# Reshaping an antibody Fv against a nuclear transport factor 2 family protein

The target is a nuclear transport factor 2 family protein from Glutamicibacter.

Target sequence: MQVDIPGNCGNAPRHQIIIGIIEALHAKDLQALHERCAEDVRWEIAGSGKITGFEAIAQWAKSGTPTDSLKFSSVLTHGKEGSVDGICTDDSGASTHFSHVFQFASAGKNAKLKAVRSYFIPAAS

Starting Fv, numbered sequentially along each chain: VH: QVQLTESGPGLVAPSQSLSITCTVSGFSLTSYQVHWVRQPPGKGLEWLVVIWYNGGTYYNSALKSRLSISKDNSKSQVFLKMNSLQTDDTAMYYCARLDGSGYWGQGTTLTVSS VL: DIELTQSPATLSVTPGDSVSLSCRASQSNKGAVHWYQQKSHESPRLLIKYGKTLQSGIPSRFSGSGSGTDFTLSINSVETEDFGMYFCQQEGKNPDTFGGGTKLEIK

The two are predicted to dock like this:
Amino acid sequence: MQVDIPGNCGNAPRHQIIIGIIEALHAKDLQALHERCAEDVRWEIAGSGKITGFEAIAQWAKSGTPTDSLKFSSVLTHGKEGSVDGICTDDSGASTHFSHVFQFASAGKNAKLKAVRSYFIPAAS
Amino acid sequence: QVQLTESGPGLVAPSQSLSITCTVSGFSLTSYQVHWVRQPPGKGLEWLVVIWYNGGTYYNSALKSRLSISKDNSKSQVFLKMNSLQTDDTAMYYCARLDGSGYWGQGTTLTVSS
Amino acid sequence: DIELTQSPATLSVTPGDSVSLSCRASQSNKGAVHWYQQKSHESPRLLIKYGKTLQSGIPSRFSGSGSGTDFTLSINSVETEDFGMYFCQQEGKNPDTFGGGTKLEIK
Repeated sequence: MQVDIPGNCGNAPRHQIIIGIIEALHAKDLQALHERCAEDVRWEIAGSGKITGFEAIAQWAKSGTPTDSLKFSSVLTHGKEGSVDGICTDDSGASTHFSHVFQFASAGKNAKLKAVRSYFIPAAS
Repeated sequence: QVQLTESGPGLVAPSQSLSITCTVSGFSLTSYQVHWVRQPPGKGLEWLVVIWYNGGTYYNSALKSRLSISKDNSKSQVFLKMNSLQTDDTAMYYCARLDGSGYWGQGTTLTVSS
Repeated sequence: DIELTQSPATLSVTPGDSVSLSCRASQSNKGAVHWYQQKSHESPRLLIKYGKTLQSGIPSRFSGSGSGTDFTLSINSVETEDFGMYFCQQEGKNPDTFGGGTKLEIK
């Protein structure tokens, strides 16, 4: 999986954390996801539904198509919140625009992820 | 709390078919996967099949021609069927969540004997 | 399929000894490895999840480490209730697979 990150995003610890969560999601890296997530983490997928608990989120991550490339456009953090957007391409060549909004348990760098709200928009073929 | 409970026939003759039911409580089959695993006496664990939250399935390739899994979400039940039983199918049969949650049933013994 | 190779097959120790049990995967599963203890006539009991996270209610003398292909379960100062079978399991790639087990027995 190829990953492209904007050149000015590498310095803030929380930027690296939220990028890493999305990388782990697409790489199906369950150990990396588990390290960052609270056991009762909630993941809302706009227009689709809500997934509650780490084990259910891990199952959702495993069920996705393989990702060939992951390109981040914006990476933003403030307090206990953060967001990213970008575009991903699967192994069939289909692309999806994404946006994720993150909520952590606290503003501390070791805080666990409590909630995510995600938006996925298929790119026109 | 979370529980899984297997029920099955116990003793079955060779060439017959097996039907085992896993009844779950404390979680929804629309949110979590359930696996079947067997353990012959004195031996290790053999993974058999999974049914995912969305109804998708994956089978042990060596046993796929003889296995069938289904579920009834509203009854909180998962069903395992196995055809053409032989004596080496004698084992403890478990239903379990293998997703790092640690929930296993107590198991049900199947003996295949004349 | 990912093959899990556990070693040693049998480990004979005296209570109070510290031990390490190995689980090696034939290919990387991104650390989606779980460790179970199984005593005679019981269902497997989860000890360690995702290679390193101690399950709630498990004594702190148990620990897990590793990632990629090499995973280790460690027991610091083995107690008499720790004797039994130990299995690793992976869920990182279908089908899920189990290691062949390590028997921990009294010397």

All structures and effects on binding here are a prediction model's presumably reasonable guesses, not measurements.

## Around target Q31 and E55

The first candidate, VL G51→I in CDR-L2, ranks level with the starting design. Like glycine, isoleucine only grazes target Q31. VL D96 gains a salt bridge to target K62, but the backbone hydrogen bonds from VL Y50 and G66 to target Q31 disappear. Glycine stays.

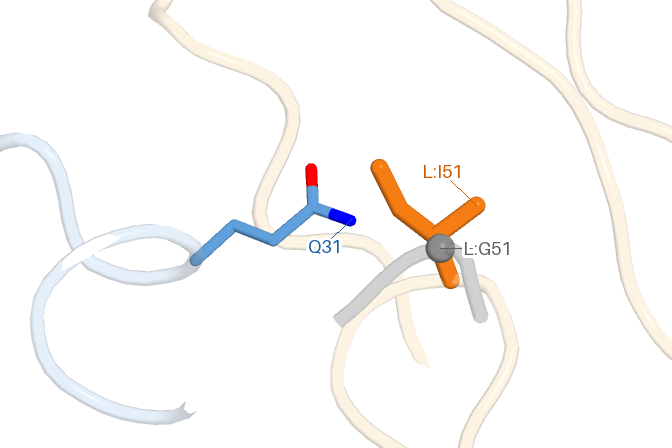
VL G51→I beside target Q31, with the old side chain in gray, the new one in orange and target residues in blue. In every panel, a dashed line is a polar contact in that particular model; the discussion ignores those that don't recur across predictions.

VH Y32→F in CDR-H1, together with VH W52→R in CDR-H2, is favored by the calculation. Tyrosine lay against target E55 and A56, and phenylalanine keeps the E55 contact. Neither residue at VH 52 touches the target consistently. Nearby, VH R97 forms a salt bridge with target E55, a plausible source of the gain, although VH D99 now sits close to that same negative charge. Neither substitution can be credited alone, and both enter the parent, the best design so far.

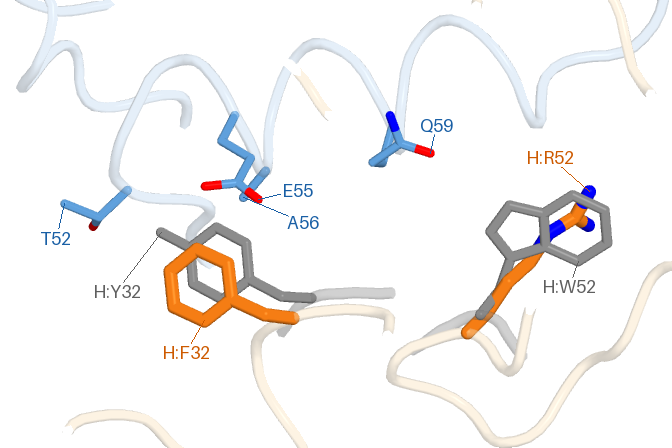
VH Y32→F and VH W52→R, with target T52, E55, A56 and Q59.

VL G31→Q in CDR-L1 scores below this parent and is dropped. The longer side chain brushes target Q31 no more firmly than glycine does. Across the interface, VH Q33, VH D99 and VL E91 lose hydrogen bonds to target Q59. A new backbone bond from VH Q33 and a salt bridge from VH D99 to target K62 apparently do not compensate.

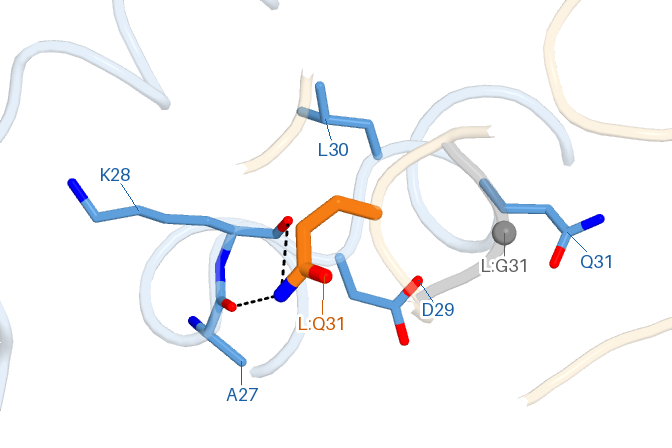
VL G31→Q near target A27, K28, D29, L30 and Q31, with the old binder superimposed on the new pose.

## CDR-H3 and the VL loops

Pairing VH D99→Y in CDR-H3 with VL A32→F in CDR-L1 leaves the ranking essentially unchanged. Tyrosine removes the like-charge pairing with target E55 and rests against target Q59, without aspartate's hydrogen bond to it. Where alanine touched only target L30, phenylalanine also reaches target Q31 and H34. However, the pose shifts, and VL Y50 loses its contact with target L30 and its backbone bond to target Q31. Gains and losses may cancel, and the parent stands.

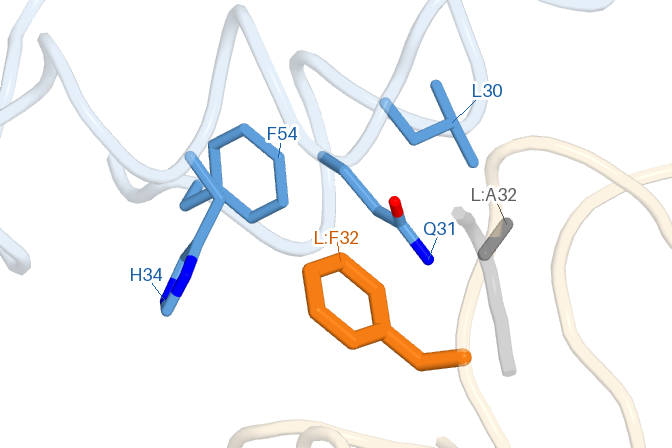
VL A32→F among target L30, Q31, H34 and F54.

At the same positions, VH D99→L with VL A32→P ranks higher. Leucine also removes the acid beside target E55, and it settles against target A58 and Q59. A nonpolar branch suits alanine's methyl group and the carbon stem of glutamine. Proline keeps the contact with target L30 and may stiffen its loop. Around target Q59, VH S31 and Q33 gain backbone hydrogen bonds and VH Y53 moves into contact, although VH Q33 gives up its earlier bond. The pair is carried forward, with proline's own contribution unknown.

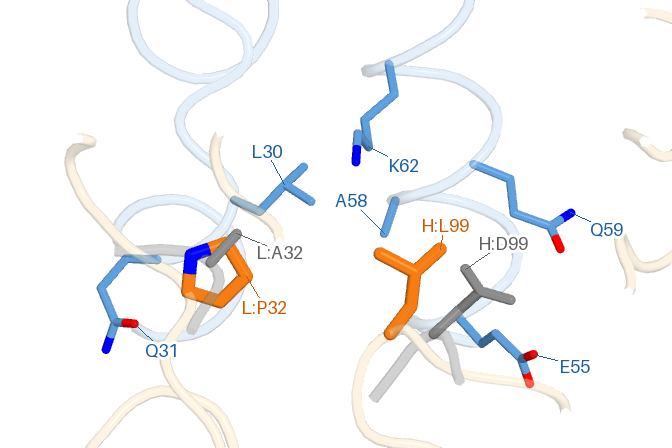
VH D99→L and VL A32→P, with target L30, Q31, E55, A58, Q59 and K62.

The calculation is indifferent to VL Y50→F combined with VL G51→S. Tyrosine lay across target L30, Q31, H34 and F54. Phenylalanine retains H34, F54 and the backbone bond to Q31, while serine adds its own hydrogen bond to target Q31. This looks like an even trade of packing for a polar contact, and neither substitution is kept.

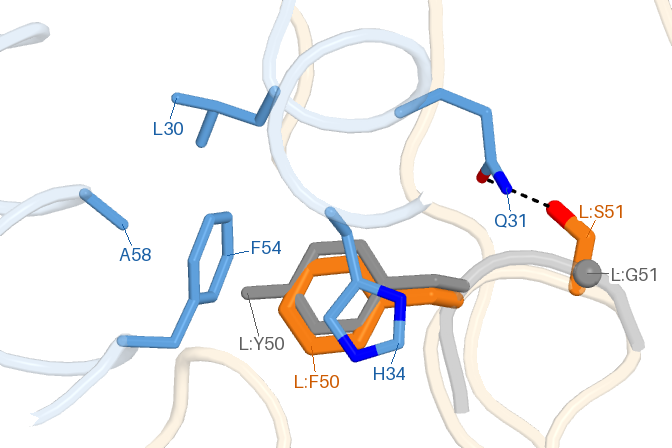
VL Y50→F and VL G51→S, with target L30, Q31, H34, F54 and A58.

## The VH loops along the target's E55–S63 helix

VH Y53→I in CDR-H2 is disfavored. Tyrosine both leans on target Q59 and hydrogen-bonds to target S63, whereas isoleucine merely rests against S63. The shorter side chain has no hydroxyl and seems unable to do both jobs, so tyrosine remains.

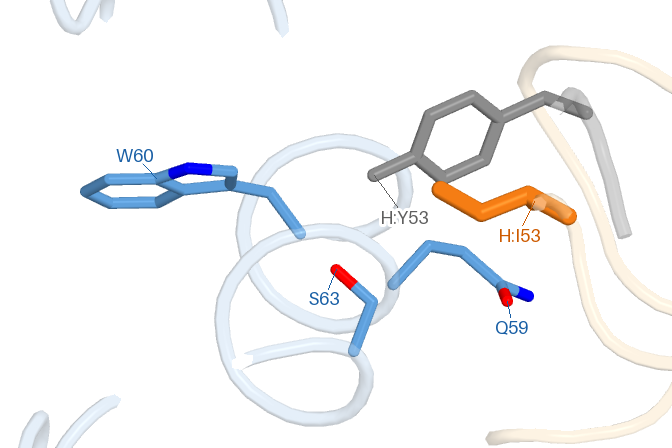
VH Y53→I beside target Q59, W60 and S63.

With VH L99→A, the candidate scores far below the parent. Alanine makes no lasting target contact where leucine covered target A58 and Q59. The backbone bonds from VH S31 to target Q59 and from VL Y50 to target Q31 also go, and VH R52 ends up near the like charge of target K62. This lone substitution suggests that leucine's bulk helps seat both chains, and leucine is retained.

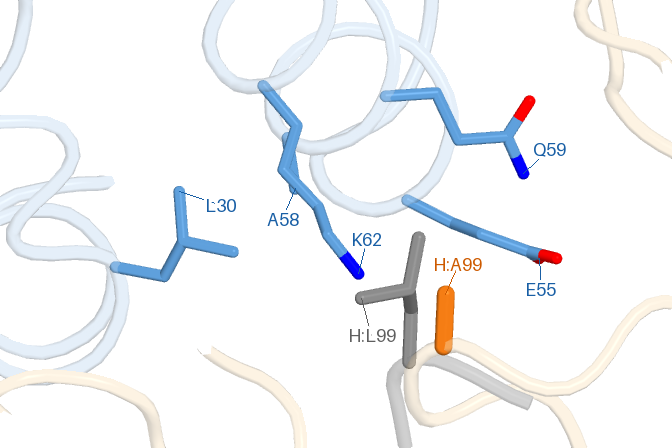
VH L99→A, with target L30, E55, A58, Q59 and K62.

VH F32→Y plus VH L99→N also ranks much lower and is discarded. Tyrosine only skims target T52 and E55, where phenylalanine sat firmly against target E55 and A56. Asparagine is close to leucine in size but polar, and it hardly reaches target Q59. Hydrogen bonds to target Q31, Q59 and S63 vanish elsewhere. Size alone may not suffice at VH 99, although the accompanying substitution clouds that inference.

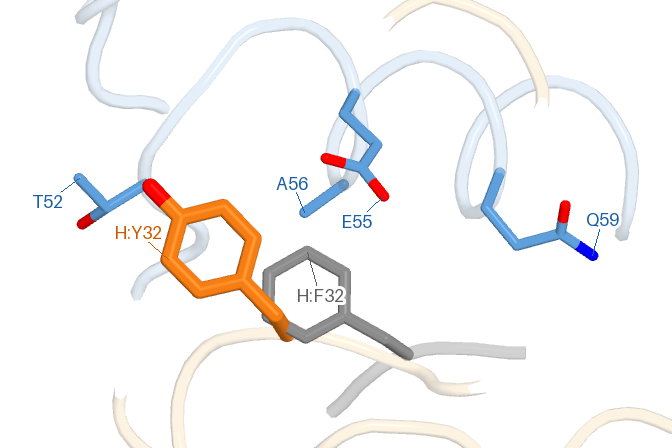
VH F32→Y near target T52, E55, A56 and Q59.

On its own, VH F32→T scores below the parent. Threonine gives up the ring's contact with target E55 and makes only glancing contact with target T52 and A56. The pose shifts, letting VH R52 hydrogen-bond to target Q59, while VH S31, Q33 and Y53 lose their interactions with that residue. The new arrangement appears to be a poorer substitute and is not adopted.

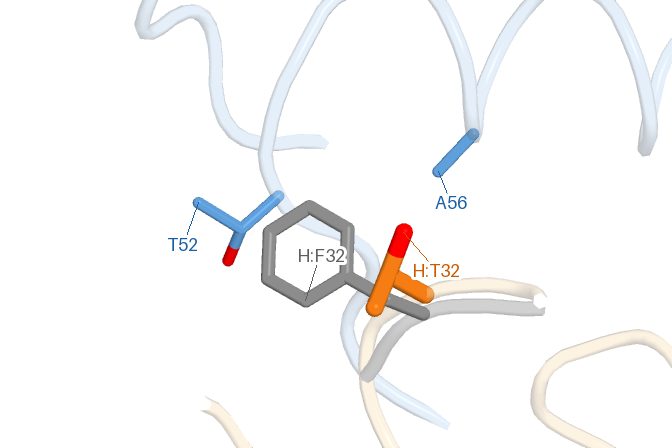
VH F32→T beside target T52 and A56, with the old binder overlaid on the new pose.

The calculation strongly disfavors VH F32→A. Its methyl group scarcely reaches target E55 and Q59, the contact with target A56 is gone, and VL Y50 loses its backbone bond to target Q31. Together with the threonine result, this suggests that a broad ring is needed to lie against this stretch of helix. Phenylalanine stays.

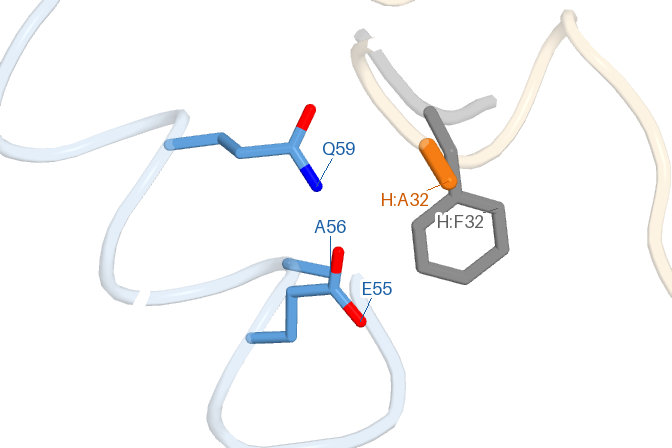
VH F32→A, with target E55, A56 and Q59.

## CDR-L2 and the loops around it

VL G51→I, now made on the parent carrying VH F32, R52 and L99 and VL P32, ranks higher and is carried forward. This time isoleucine fits snugly against target Q31, which glycine only grazed, and no other contacts change. The same substitution made no difference in the starting design. The intervening changes may have positioned CDR-L2 so that the extra nonpolar surface can be used.

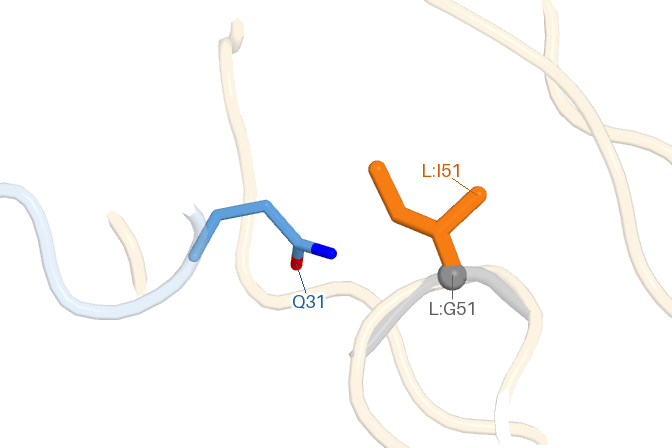
VL G51→I next to target Q31.

Combining VH Y53→I with VL I51→A gives a candidate that ranks lower. At VH 53, isoleucine loses the hydrogen bond to target S63 and only brushes target Q59. At VL 51, alanine falls short of target Q31, and neighboring VL Y50 loses its hold on that residue too. Both substitutions remove contacts, so either could contribute, and neither is kept.

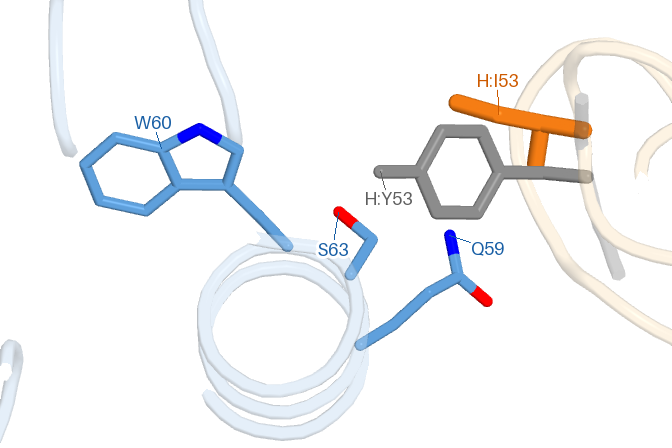
VH Y53→I, with target Q59, W60 and S63.

VH S101→Y in CDR-H3, alongside VL P32→Y, is heavily disfavored. VH Y101 touches target E55 just as serine did. VL Y32 extends beyond proline's contact with target L30 to reach target Q31, H34 and F54, and it hydrogen-bonds to H34. Yet the pose shifts, costing VH S31 its bond to target Q59 and VH Y53 its contacts with target Q59 and S63. The added bulk may displace the Fv, as it may have in the earlier candidate with a ring at VL 32. The parent is unchanged.

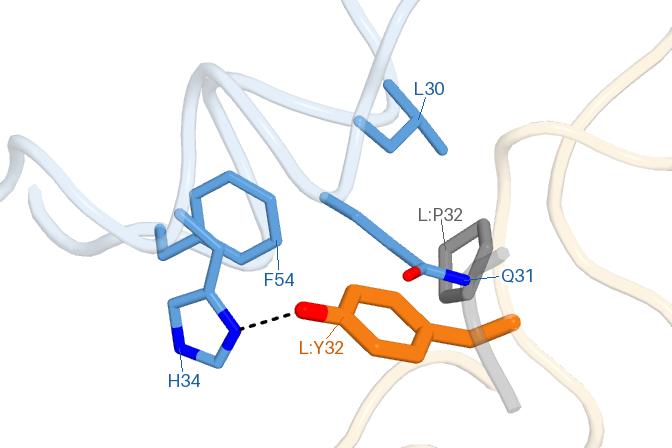
VL P32→Y among target L30, Q31, H34 and F54.

## CDR-H1 with partners in both chains

VH F32→Y with VL I51→A scores below the parent and is set aside. Tyrosine keeps the contact with target E55 but not A56, alanine barely reaches target Q31, and VH R97 no longer lies against target E55. Thinner packing on both sides is a plausible cause, though the pair cannot show which side matters more.

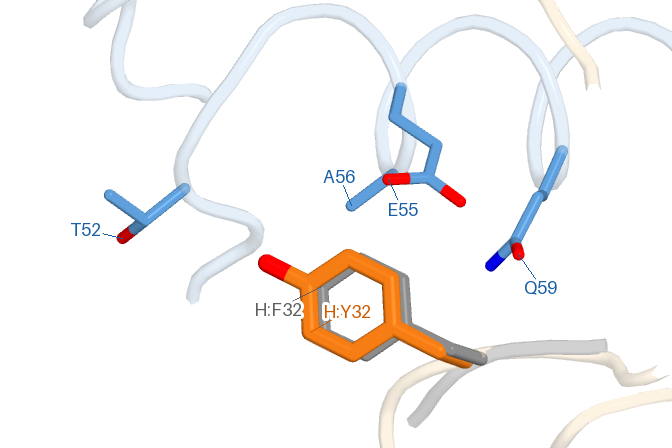
VH F32→Y beside target T52, E55, A56 and Q59.

The ranking falls steeply for VH Q33→G in CDR-H1 together with the framework substitution VL K49→M. Glutamine rested against target Q59 and made a backbone hydrogen bond to it, while glycine makes one to target E55 instead. Methionine touches target H34 but, being uncharged, cannot keep lysine's salt bridge to target E39. The pose shifts, and VH Y53 loses its bond to target S63. Either lost anchor could be responsible, and both original residues stay.

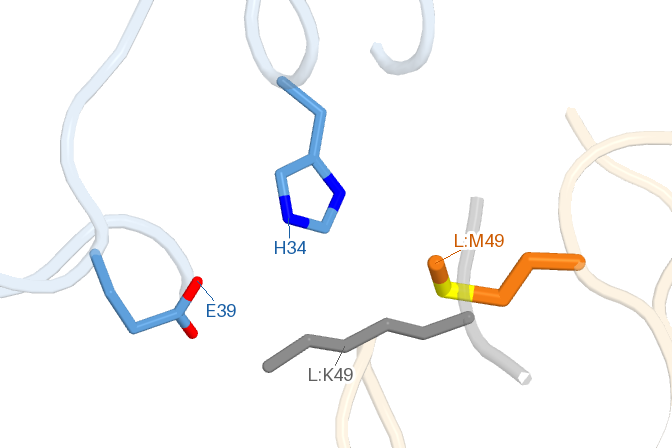
VL K49→M, with target H34 and E39.

VH F32→Y paired with VH L99→G ranks lower and is not taken up. Here tyrosine preserves the contacts with target E55 and A56, but glycine leaves target A58 and Q59 without leucine's cover. VH S31 again loses its bond to target Q59, while VL E91 gains a salt bridge to target K62. The missing leucine is the likelier cause, although the contacts do not clearly explain why the drop is milder than with alanine or asparagine.

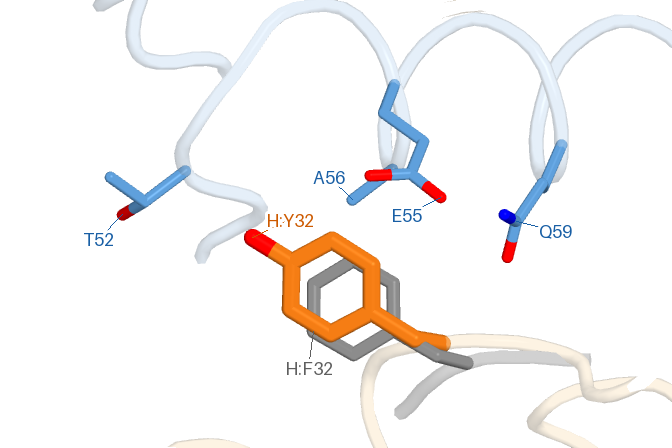
VH F32→Y, shown with target T52, E55, A56 and Q59.

## The whole interface

The best design carries VH Y32→F, W52→R and D99→L, plus VL A32→P and G51→I. It ranks far above the starting Fv, and its interface is predicted with confidence.

Final sequence: VH: QVQLTESGPGLVAPSQSLSITCTVSGFSLTSFQVHWVRQPPGKGLEWLVVIRYNGGTYYNSALKSRLSISKDNSKSQVFLKMNSLQTDDTAMYYCARLLGSGYWGQGTTLTVSS VL: DIELTQSPATLSVTPGDSVSLSCRASQSNKGPVHWYQQKSHESPRLLIKYIKTLQSGIPSRFSGSGSGTDFTLSINSVETEDFGMYFCQQEGKNPDTFGGGTKLEIK

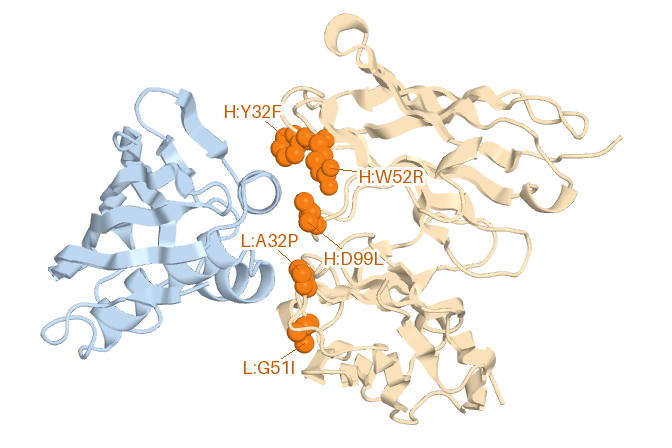
The final complex, with the target in pale blue, the binder in pale orange and side chains that differ from the start as orange spheres.

## What this target wants from a binder

Along the target's E55–S63 helix, the predictions favor close packing supported by polar contacts. They prefer phenylalanine at VH 32 against target E55 and A56, leucine at VH 99 against target A58 and Q59, and tyrosine at VH 53 spanning target Q59 and S63. VH S31 and Q33 add backbone hydrogen bonds to target Q59, and VH R97 supplies a positive partner for target E55.

Around target L30, Q31, H34 and F54, the favored design has an aromatic ring at VL 50, a compact residue at VL 32 and isoleucine at VL 51, whose predicted benefit depends on the rest of the Fv. VL K49 and K52 pair with target E39 and E35, although neither salt bridge is tested in isolation.

The calculations argue against small side chains at VH 32 and 99, isoleucine at VH 53 and glutamine at VL 31. Evidence from paired substitutions also cautions against an acid at VH 99, alanine at VL 51 and large rings at VL 32. No candidate that shifts the pose ranks above its parent, so the predictions favor side chains that fill the existing interface while preserving the contacts around target Q31 and Q59.